Mutations in a minibinder against a Morchella acyl-CoA N-acyltransferase

The target was an acyl-CoA N-acyltransferase from Morchella, or possibly one domain of it.

Target sequence: MMSYIPKNRIQLRELQASNLHDFHRIWSNPNATKWTTYGNCSTLSQSQTWLEILLLKNPSSRNYGVFLKESSRMIGIVGCFRTDSEVGYIFVEEFWGRGYASEALGKWLETYGGDGVIGAKVKTGNGASVKVLGKCGFVPVESTEGDNFLAFERKAVKA

Starting binder sequence: MEKEILRMVFKADNENPEASLERLKERISPDMVVERLDENHVLITAEYEKTPNPEAKREEIRFKIKALAYAYGFTFVEEE

Predicted starting complex, target first:
Amino acid sequence: MMSYIPKNRIQLRELQASNLHDFHRIWSNPNATKWTTYGNCSTLSQSQTWLEILLLKNPSSRNYGVFLKESSRMIGIVGCFRTDSEVGYIFVEEFWGRGYASEALGKWLETYGGDGVIGAKVKTGNGASVKVLGKCGFVPVESTEGDNFLAFERKAVKA
Amino acid sequence: MEKEILRMVFKADNENPEASLERLKERISPDMVVERLDENHVLITAEYEKTPNPEAKREEIRFKIKALAYAYGFTFVEEE
């Protein structure tokens, strides 16, 4: 049985080139990537290319690795993969359904979300992501011409 | 030497296509060209030298083009 423990299980660290193998484990899983607006990195070389692109977008895109505190293992990534104001996340499949995505997104919003509105898009049918966004204070908004995506926003609470 | 050409069409999937296009142009490789096709579409053309494993090289370049375009708010439409 999985139990929710809303405690401090993870920490966020800036992505680095040395994270490639954990990055590849995450982005090479087609079960995870089918729900993203990006494609799958089926080879290590593809993962290296994608990681390098994300590193070039930092710091403005604020892409962070999600690490387990107990083992320092990178189990996910959170940040703005497409734009500087649209957040996404992706996790190792074994950590799904255990509250890790909500915990990581919450920490990211608190520490790196900034003063502006943060958006998110979710493929229709991805109920798990809708729940994560809801827990983190995102509300649905009108998409321009929604077809396969739901759009969400979270307002900055300060300044 | 023998060269290959990839041509891939993308649609703007962002709120400011002109600014996004300029950023993409700044990050694209010198052997690639980005051209605006219309209000919401761009064409990325890459010309590269053929290698002993040409299918692997073409897939590598295709992947890089798709990843760059996505990272700057463009969505793949088709390869010409």
């Amino acid at each position: 049985m999985m139990s929710y423990i809303p405690k401090n299980r993870i920490q966020l660290r800036e992505l680095q080139a040395s994270n490639l193998h954990d990055f590849h484990r995450i982005w090479s899983n087609p079960n995870a990537t089918k729900w993203t607006t990006y494609g799958n990195c089926s080879t290590l070389s593809q993962s290296q290319t994608w990681l390098e692109i994300l590193l070039l977008k930092n710091p403005s895109s604020r892409n962070y690795g999600v690490f387990l505190k107990e083992s320092s293992r990178m189990i996910g990534i959170v940040g703005c993969f497409r734009t500087d104001s649209e957040v996404g996340y992706i996790f190792v499949e074994e950590f799904w359904g255990r509250g890790y995505a909500s915990e990581a997104l919450g920490k990211w919003l608190e520490t790196y979300g900034g003063d502006g509105v943060i958006g998110a898009k979710v493929k229709t049918g991805n109920g798990a992501s809708v729940k994560v966004l809801g827990k983190c204070g995102f509300v649905p908004v009108e998409s321009t011409e929604g077809d396969n995506f739901l759009a969400f926003e979270r307002k900055a609470v300060k300044a | 030497m023998e060269k290959e050409i990839l041509r891939m069409v993308f649609k703007a999937d962002n709120e400011n296509p002109e600014a996004s296009l300029e950023r993409l142009k700044e990050r694209i490789s010198p052997d690639m060209v980005v051209e605006r096709l219309d209000e919401n579409h761009v064409l990325i053309t890459a010309e590269y030298e053929k290698t002993p494993n040409p299918e692997a090289k073409r897939e590598e370049i295709r992947f890089k083009i798709k990843a760059l375009a996505y990272a700057y708010g463009f969505t793949f439409v088709e390869e010409e």

All structures were predicted, and the binding outcomes were computed from them rather than measured.

The first design introduced Ser29Asp into a binder loop, where serine had no consistent contact with the target. It ranked better and became the parent. Aspartate made no lasting contact either, so the contacts do not explain the gain.

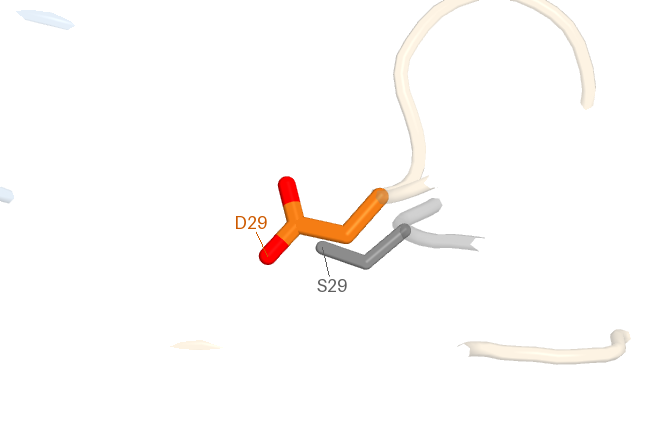
Ser29Asp, with the old side chain in gray and the new one in orange; target residues, blue in close-ups, are too distant to appear here. The close-ups each come from a single predicted structure, whose polar contacts are dashed; only those that persist from model to model count as bonds in the text.

Arg23His in helix 1 was combined with Glu59Thr and Lys64Trp in helix 2. Arg23 had formed a salt bridge with target Asp84, Glu59 had grazed target Gln46, and Lys64 had rested on target Thr49. The modelled interaction became much weaker, and the parent was kept. Trp64 still met Thr49, but His23 and Thr59 lacked stable contacts. Losing the salt bridge may have contributed.

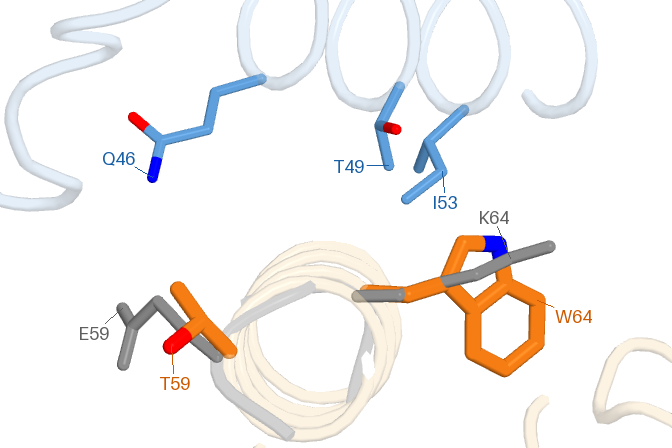
Lys64Trp and Glu59Thr beside target Gln46, Thr49 and Ile53.

Asp31Asn changed a loop residue with no regular target partner, while Ala67His changed a helix 2 residue lying against target Tyr38 and Trp50. The pair was predicted to boost binding and was carried forward. Asn31 gained no partner, whereas His67 met the same aromatic residues, plausibly offering them more surface than a methyl group could.

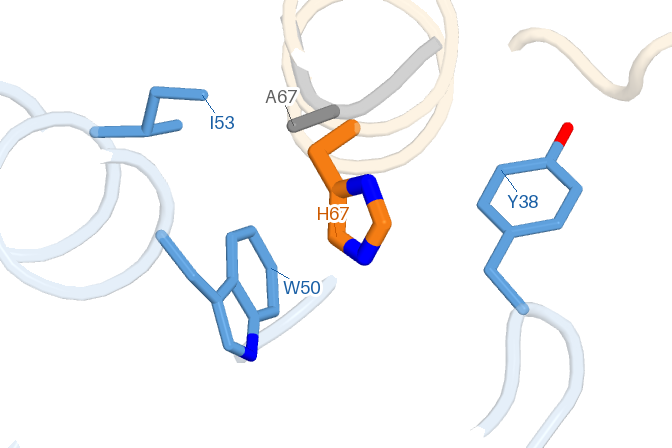
Ala67His with target Tyr38, Trp50 and Ile53.

The next design joined Asn14Val in a loop, Arg27Ala in helix 1 and Glu78Lys in strand 4. Asn14 had brushed target Arg82 and Thr83, Arg27 had skimmed target Leu56, and Glu78 had no persistent contact. This design ranked better and became the parent. The new side chains made little or no contact, but binder Arg23 and Thr75 gained hydrogen bonds to target Ser60 and Arg82, respectively. Binder Asp13 exchanged its backbone hydrogen bond to Arg82 for packing. The benefit may therefore have been indirect.

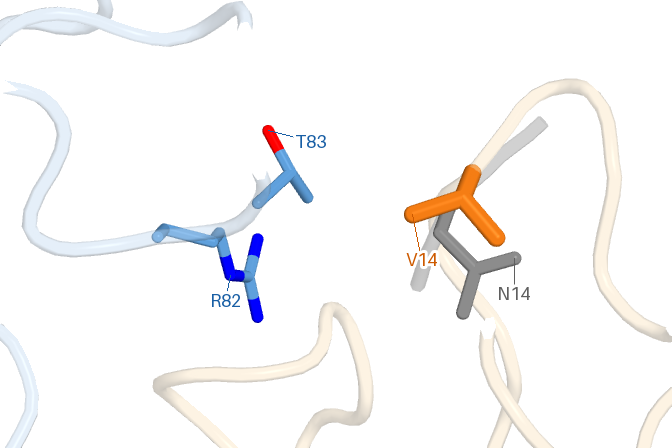
Asn14Val near target Arg82 and Thr83.

Arg23Tyr replaced the arginine bonded to target Ser60 and Asp84, and Gly73Phe replaced a loop glycine lightly touching target Arg82 and Thr83. The design ranked far worse and was dropped. Phe73 pressed against Arg82 and Thr83, but Tyr23 had no stable partner, and binder Ala71 lost its contact with target Trp50 and its main-chain hydrogen bond to Thr83. Lost polar contacts or a crowded loop could have been responsible.

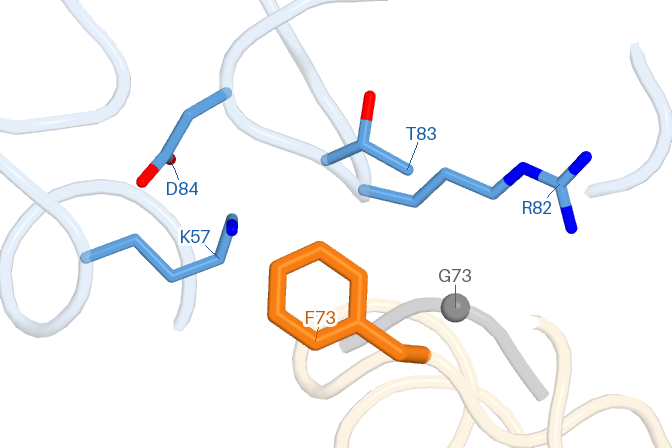
Gly73Phe with target Lys57, Arg82, Thr83 and Asp84.

Lys66Trp altered a helix 2 residue that leaned on target Tyr38. Predicted binding was essentially unchanged, and the parent stayed. Trp66 kept that contact, and binder Tyr70 gained hydrogen bonds to target Thr37 and Arg82. The large ring apparently offered no net advantage over lysine.

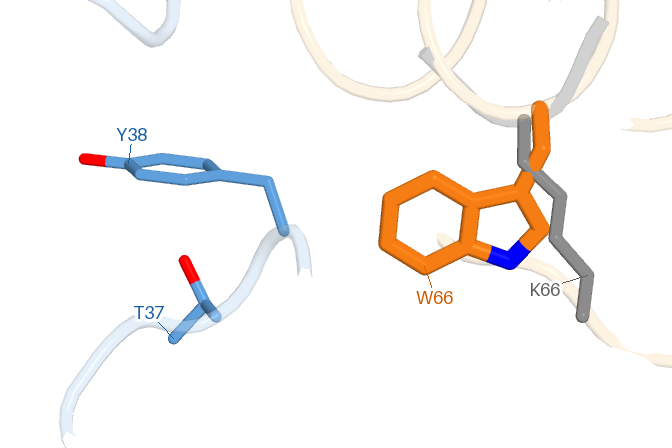
Lys66Trp beside target Thr37 and Tyr38.

His67Ala restored the original alanine where the parent's histidine lay against target Trp50. The reversal was predicted to diminish binding, so histidine was retained. Ala67 touched target Tyr38 instead, and the main-chain bond from binder Ala71 to target Thr83 disappeared. This single mutation supported a contribution from His67, probably through its ring fitting against Trp50.

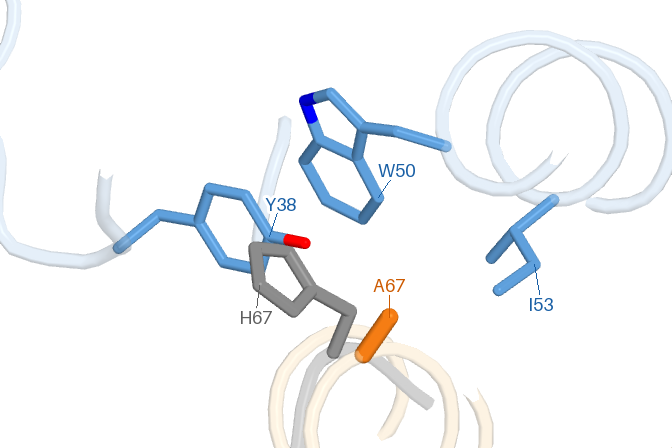
His67Ala with target Tyr38, Trp50 and Ile53.

Ala71Arg lengthened a helix 2 residue that contacted target Trp50 and Lys57 and hydrogen bonded through its backbone to Lys57 and Thr83. The ranking hardly moved, and alanine was kept. Arg71 preserved the Thr83 bond and reached the backbone of target Ile53, Leu56 and Pro59, while binder Arg23 lost its links to target Ser60 and Asp84. Gains and losses may have cancelled.

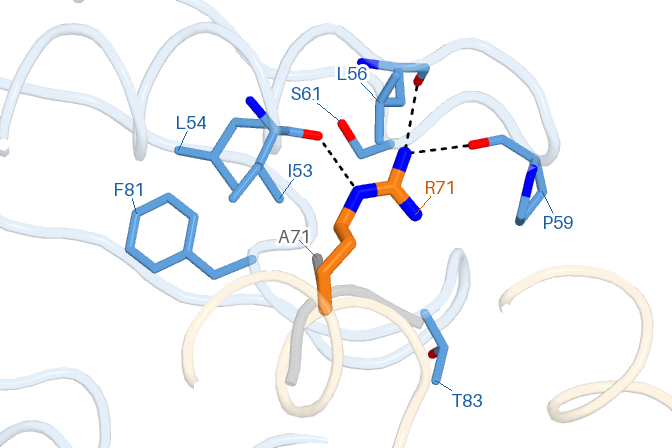
Ala71Arg among target Ile53, Leu56, Pro59 and Thr83.

Tyr70Trp and Gly73Trp were made together. Tyr70, in helix 2, had nestled among target Thr37, Tyr38, Trp50, Phe81 and Arg82, while Gly73 had only grazed Arg82 and Thr83. The modelled interaction weakened sharply, and neither mutation was adopted. Trp70 kept the same neighbours, and Trp73 lay against Arg82 and Thr83. The contacts alone do not explain the loss, although the added bulk may have strained the fit.

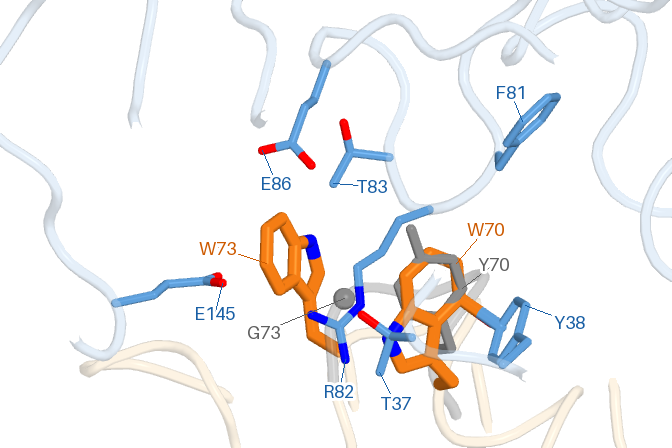
Tyr70Trp and Gly73Trp with target Thr37, Tyr38, Phe81, Arg82 and Thr83.

Lys66Arg preserved the positive charge of the residue resting on target Tyr38. The design ranked level with the parent, which remained in place. Arg66 made no consistent contact, suggesting that this position's packing with Tyr38 was dispensable.

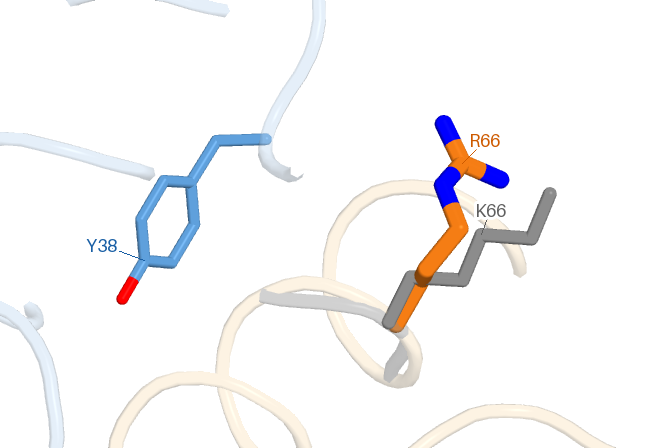
Lys66Arg near target Tyr38.

Phe63Tyr added a hydroxyl to a helix 2 ring seated against target Cys41, Gln46 and Thr49. It was predicted to diminish binding greatly and was discarded. Tyr63 retained those contacts and even hydrogen bonded to the Gln46 backbone. That bond may not have repaid the cost of stripping water from the hydroxyl and fitting it into a snug site.

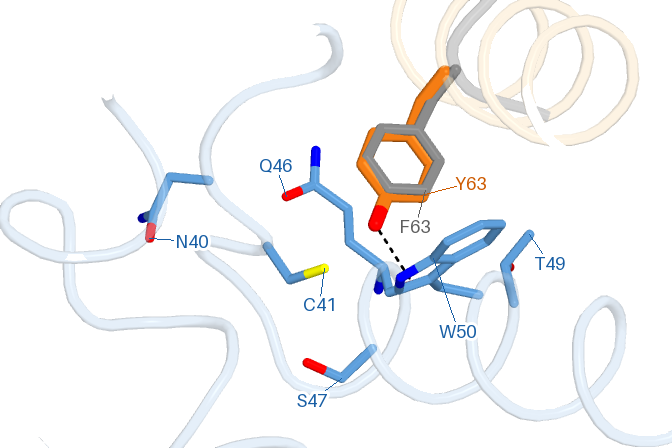
Phe63Tyr with target Asn40, Cys41, Gln46 and Thr49.

Lys64Arg, Leu68Met and Tyr70Ile all fell in helix 2. Lys64 had touched target Thr49, Leu68 target Ile53, and Tyr70 the broad site around target Tyr38, Trp50 and Phe81. The combination ranked worse and was set aside. Arg64 and Met68 kept their partners, with Met68 also reaching target Leu56, but Ile70 retained only Tyr38. The shorter, branched side chain probably underfilled the site, though its effect was not isolated.

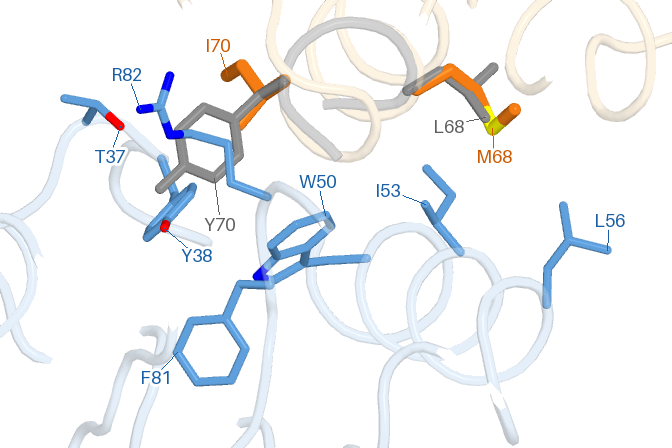
Tyr70Ile and Leu68Met with target Tyr38, Trp50, Ile53, Leu56 and Phe81.

Another design combined Lys66Leu, Tyr70Asp and Gly73Ala, changing the lysine on target Tyr38, the tyrosine in the aromatic site and the glycine beside target Arg82 and Thr83. The modelled interaction got weaker, leaving the parent unchanged. Leu66 lost contact, and Ala73 remained peripheral. Asp70 touched Tyr38 and hydrogen bonded to target Thr37, but no longer met Trp50, Phe81 or Arg82. A small charged group was probably a poor substitute for the ring.

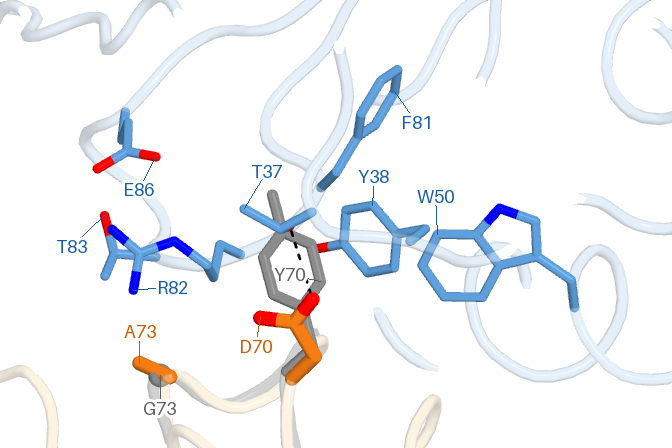
Tyr70Asp and Gly73Ala with target Thr37, Tyr38, Trp50, Arg82 and Thr83.

Phe63Ile and Leu68His replaced the ring on target Cys41, Gln46 and Thr49 and the leucine on target Ile53. This pair ranked far below the parent and was not kept. Ile63 reached only Gln46, His68 stayed on Ile53, and hydrogen bonds to target Arg82 and Thr83 were lost elsewhere. Reduced coverage at position 63 and a polar ring against the hydrophobic Ile53 were both plausible causes.

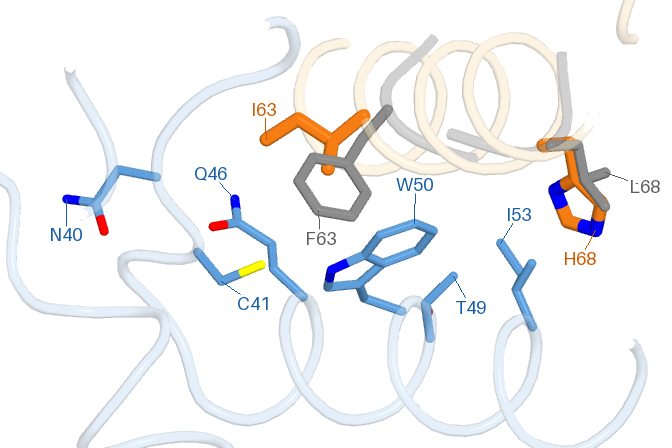
Phe63Ile and Leu68His with target Cys41, Gln46, Thr49 and Ile53.

Tyr72Trp enlarged a helix 2 ring lying along target Lys57. Little changed in predicted binding, and tyrosine stayed. Trp72 contacted target Leu56 as well as Lys57, so either aromatic residue seemed adequate.

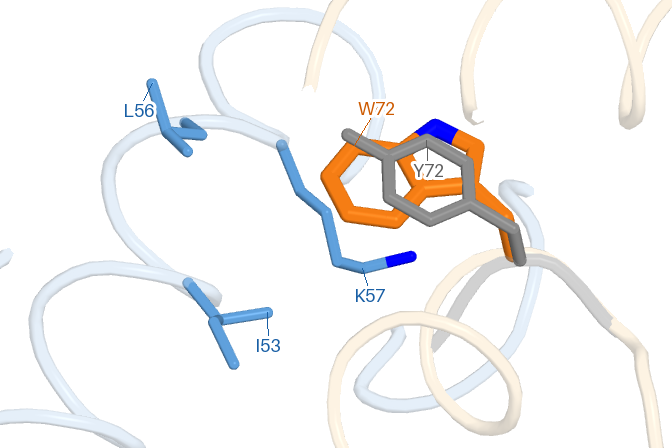
Tyr72Trp beside target Ile53, Leu56 and Lys57.

Asp13Trp, Tyr72Asp and Phe74Trp were introduced together. Asp13, in a loop, had formed a salt bridge with target Arg82 while sitting near the like-charged Glu145. Tyr72 had rested on target Lys57, and Phe74, in strand 4, had brushed target Tyr38 and Arg82. Predicted binding fell steeply, and the parent was retained. Trp13 contacted target Arg82, Glu86 and Glu145, Asp72 formed a salt bridge with Lys57, and Trp74 had no stable partner. The new contacts may not have compensated for losing the charge pair and binder Thr75's hydrogen bond at Arg82.

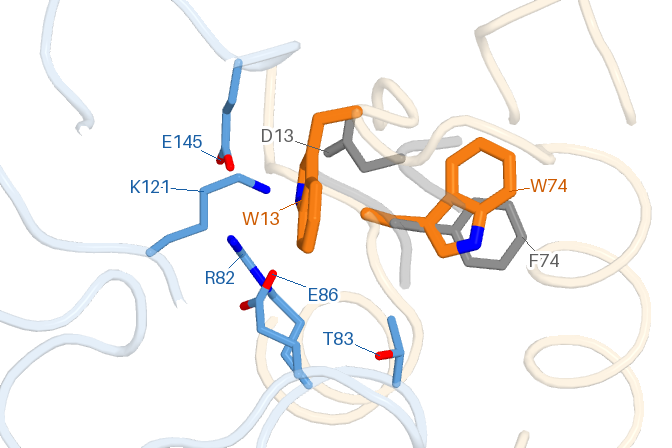
Asp13Trp and Phe74Trp with target Arg82, Glu86, Lys121 and Glu145.

Arg23Lys and His67Asn changed the arginine linked to target Ser60 and Asp84 and the histidine on target Trp50. The design ranked far worse and was rejected. Lys23 kept the salt bridge but not the Ser60 bond. Asn67 touched Trp50 and hydrogen bonded to target Tyr38, while binder Thr75 lost its bond to target Arg82. Arginine's reach, histidine's ring or both may have mattered beyond charge and polarity.

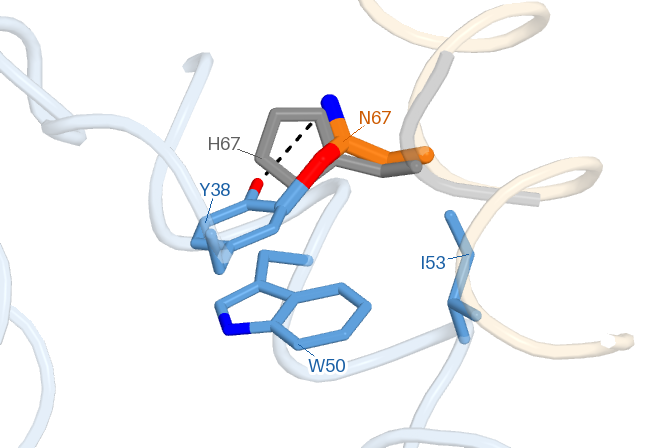
His67Asn with target Tyr38, Trp50 and Ile53.

The best design overall carried Asn14Val, Arg27Ala, Ser29Asp, Asp31Asn, Ala67His and Glu78Lys. It ranked far better than the starting binder, and its interface was predicted with confidence.

Final binder sequence: MEKEILRMVFKADVENPEASLERLKEAIDPNMVVERLDENHVLITAEYEKTPNPEAKREEIRFKIKHLAYAYGFTFVKEE

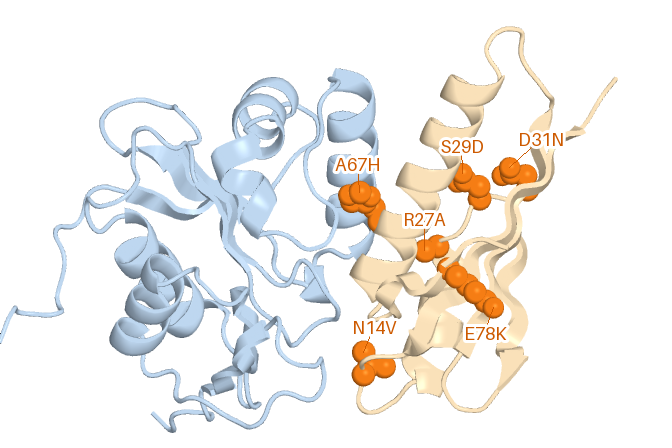
The final complex, with the target in pale blue, the binder in pale orange and side chains that differ from the start as orange spheres.

Against this target, the predictions favored a closely fitted, largely aromatic and hydrophobic face on binder helix 2. It placed phenylalanine at 63 against target Cys41, Gln46 and Thr49, histidine at 67 against Trp50, leucine at 68 against Ile53, and tyrosine at 70 among Tyr38, Trp50 and Phe81. Single mutations supported the choices at 63 and 67, whereas those at 68 and 70 rested on combined changes. Around this core, the favored design paired binder Arg23 with target Ser60 and Asp84, binder Asp13 and Thr75 with target Arg82, and the backbones of binder Ala71 and Phe76 with target Thr83 and Tyr38, respectively.

Binder positions 66, 71 and 72 accepted larger residues without predicted benefit. The predictions argued against a hydroxyl on the ring at 63 or alanine at 67 and, less directly, against replacing Arg23, Tyr70 or Gly73. Extra bulk or an additional hydrogen bond did not by itself ensure a stronger modelled interaction.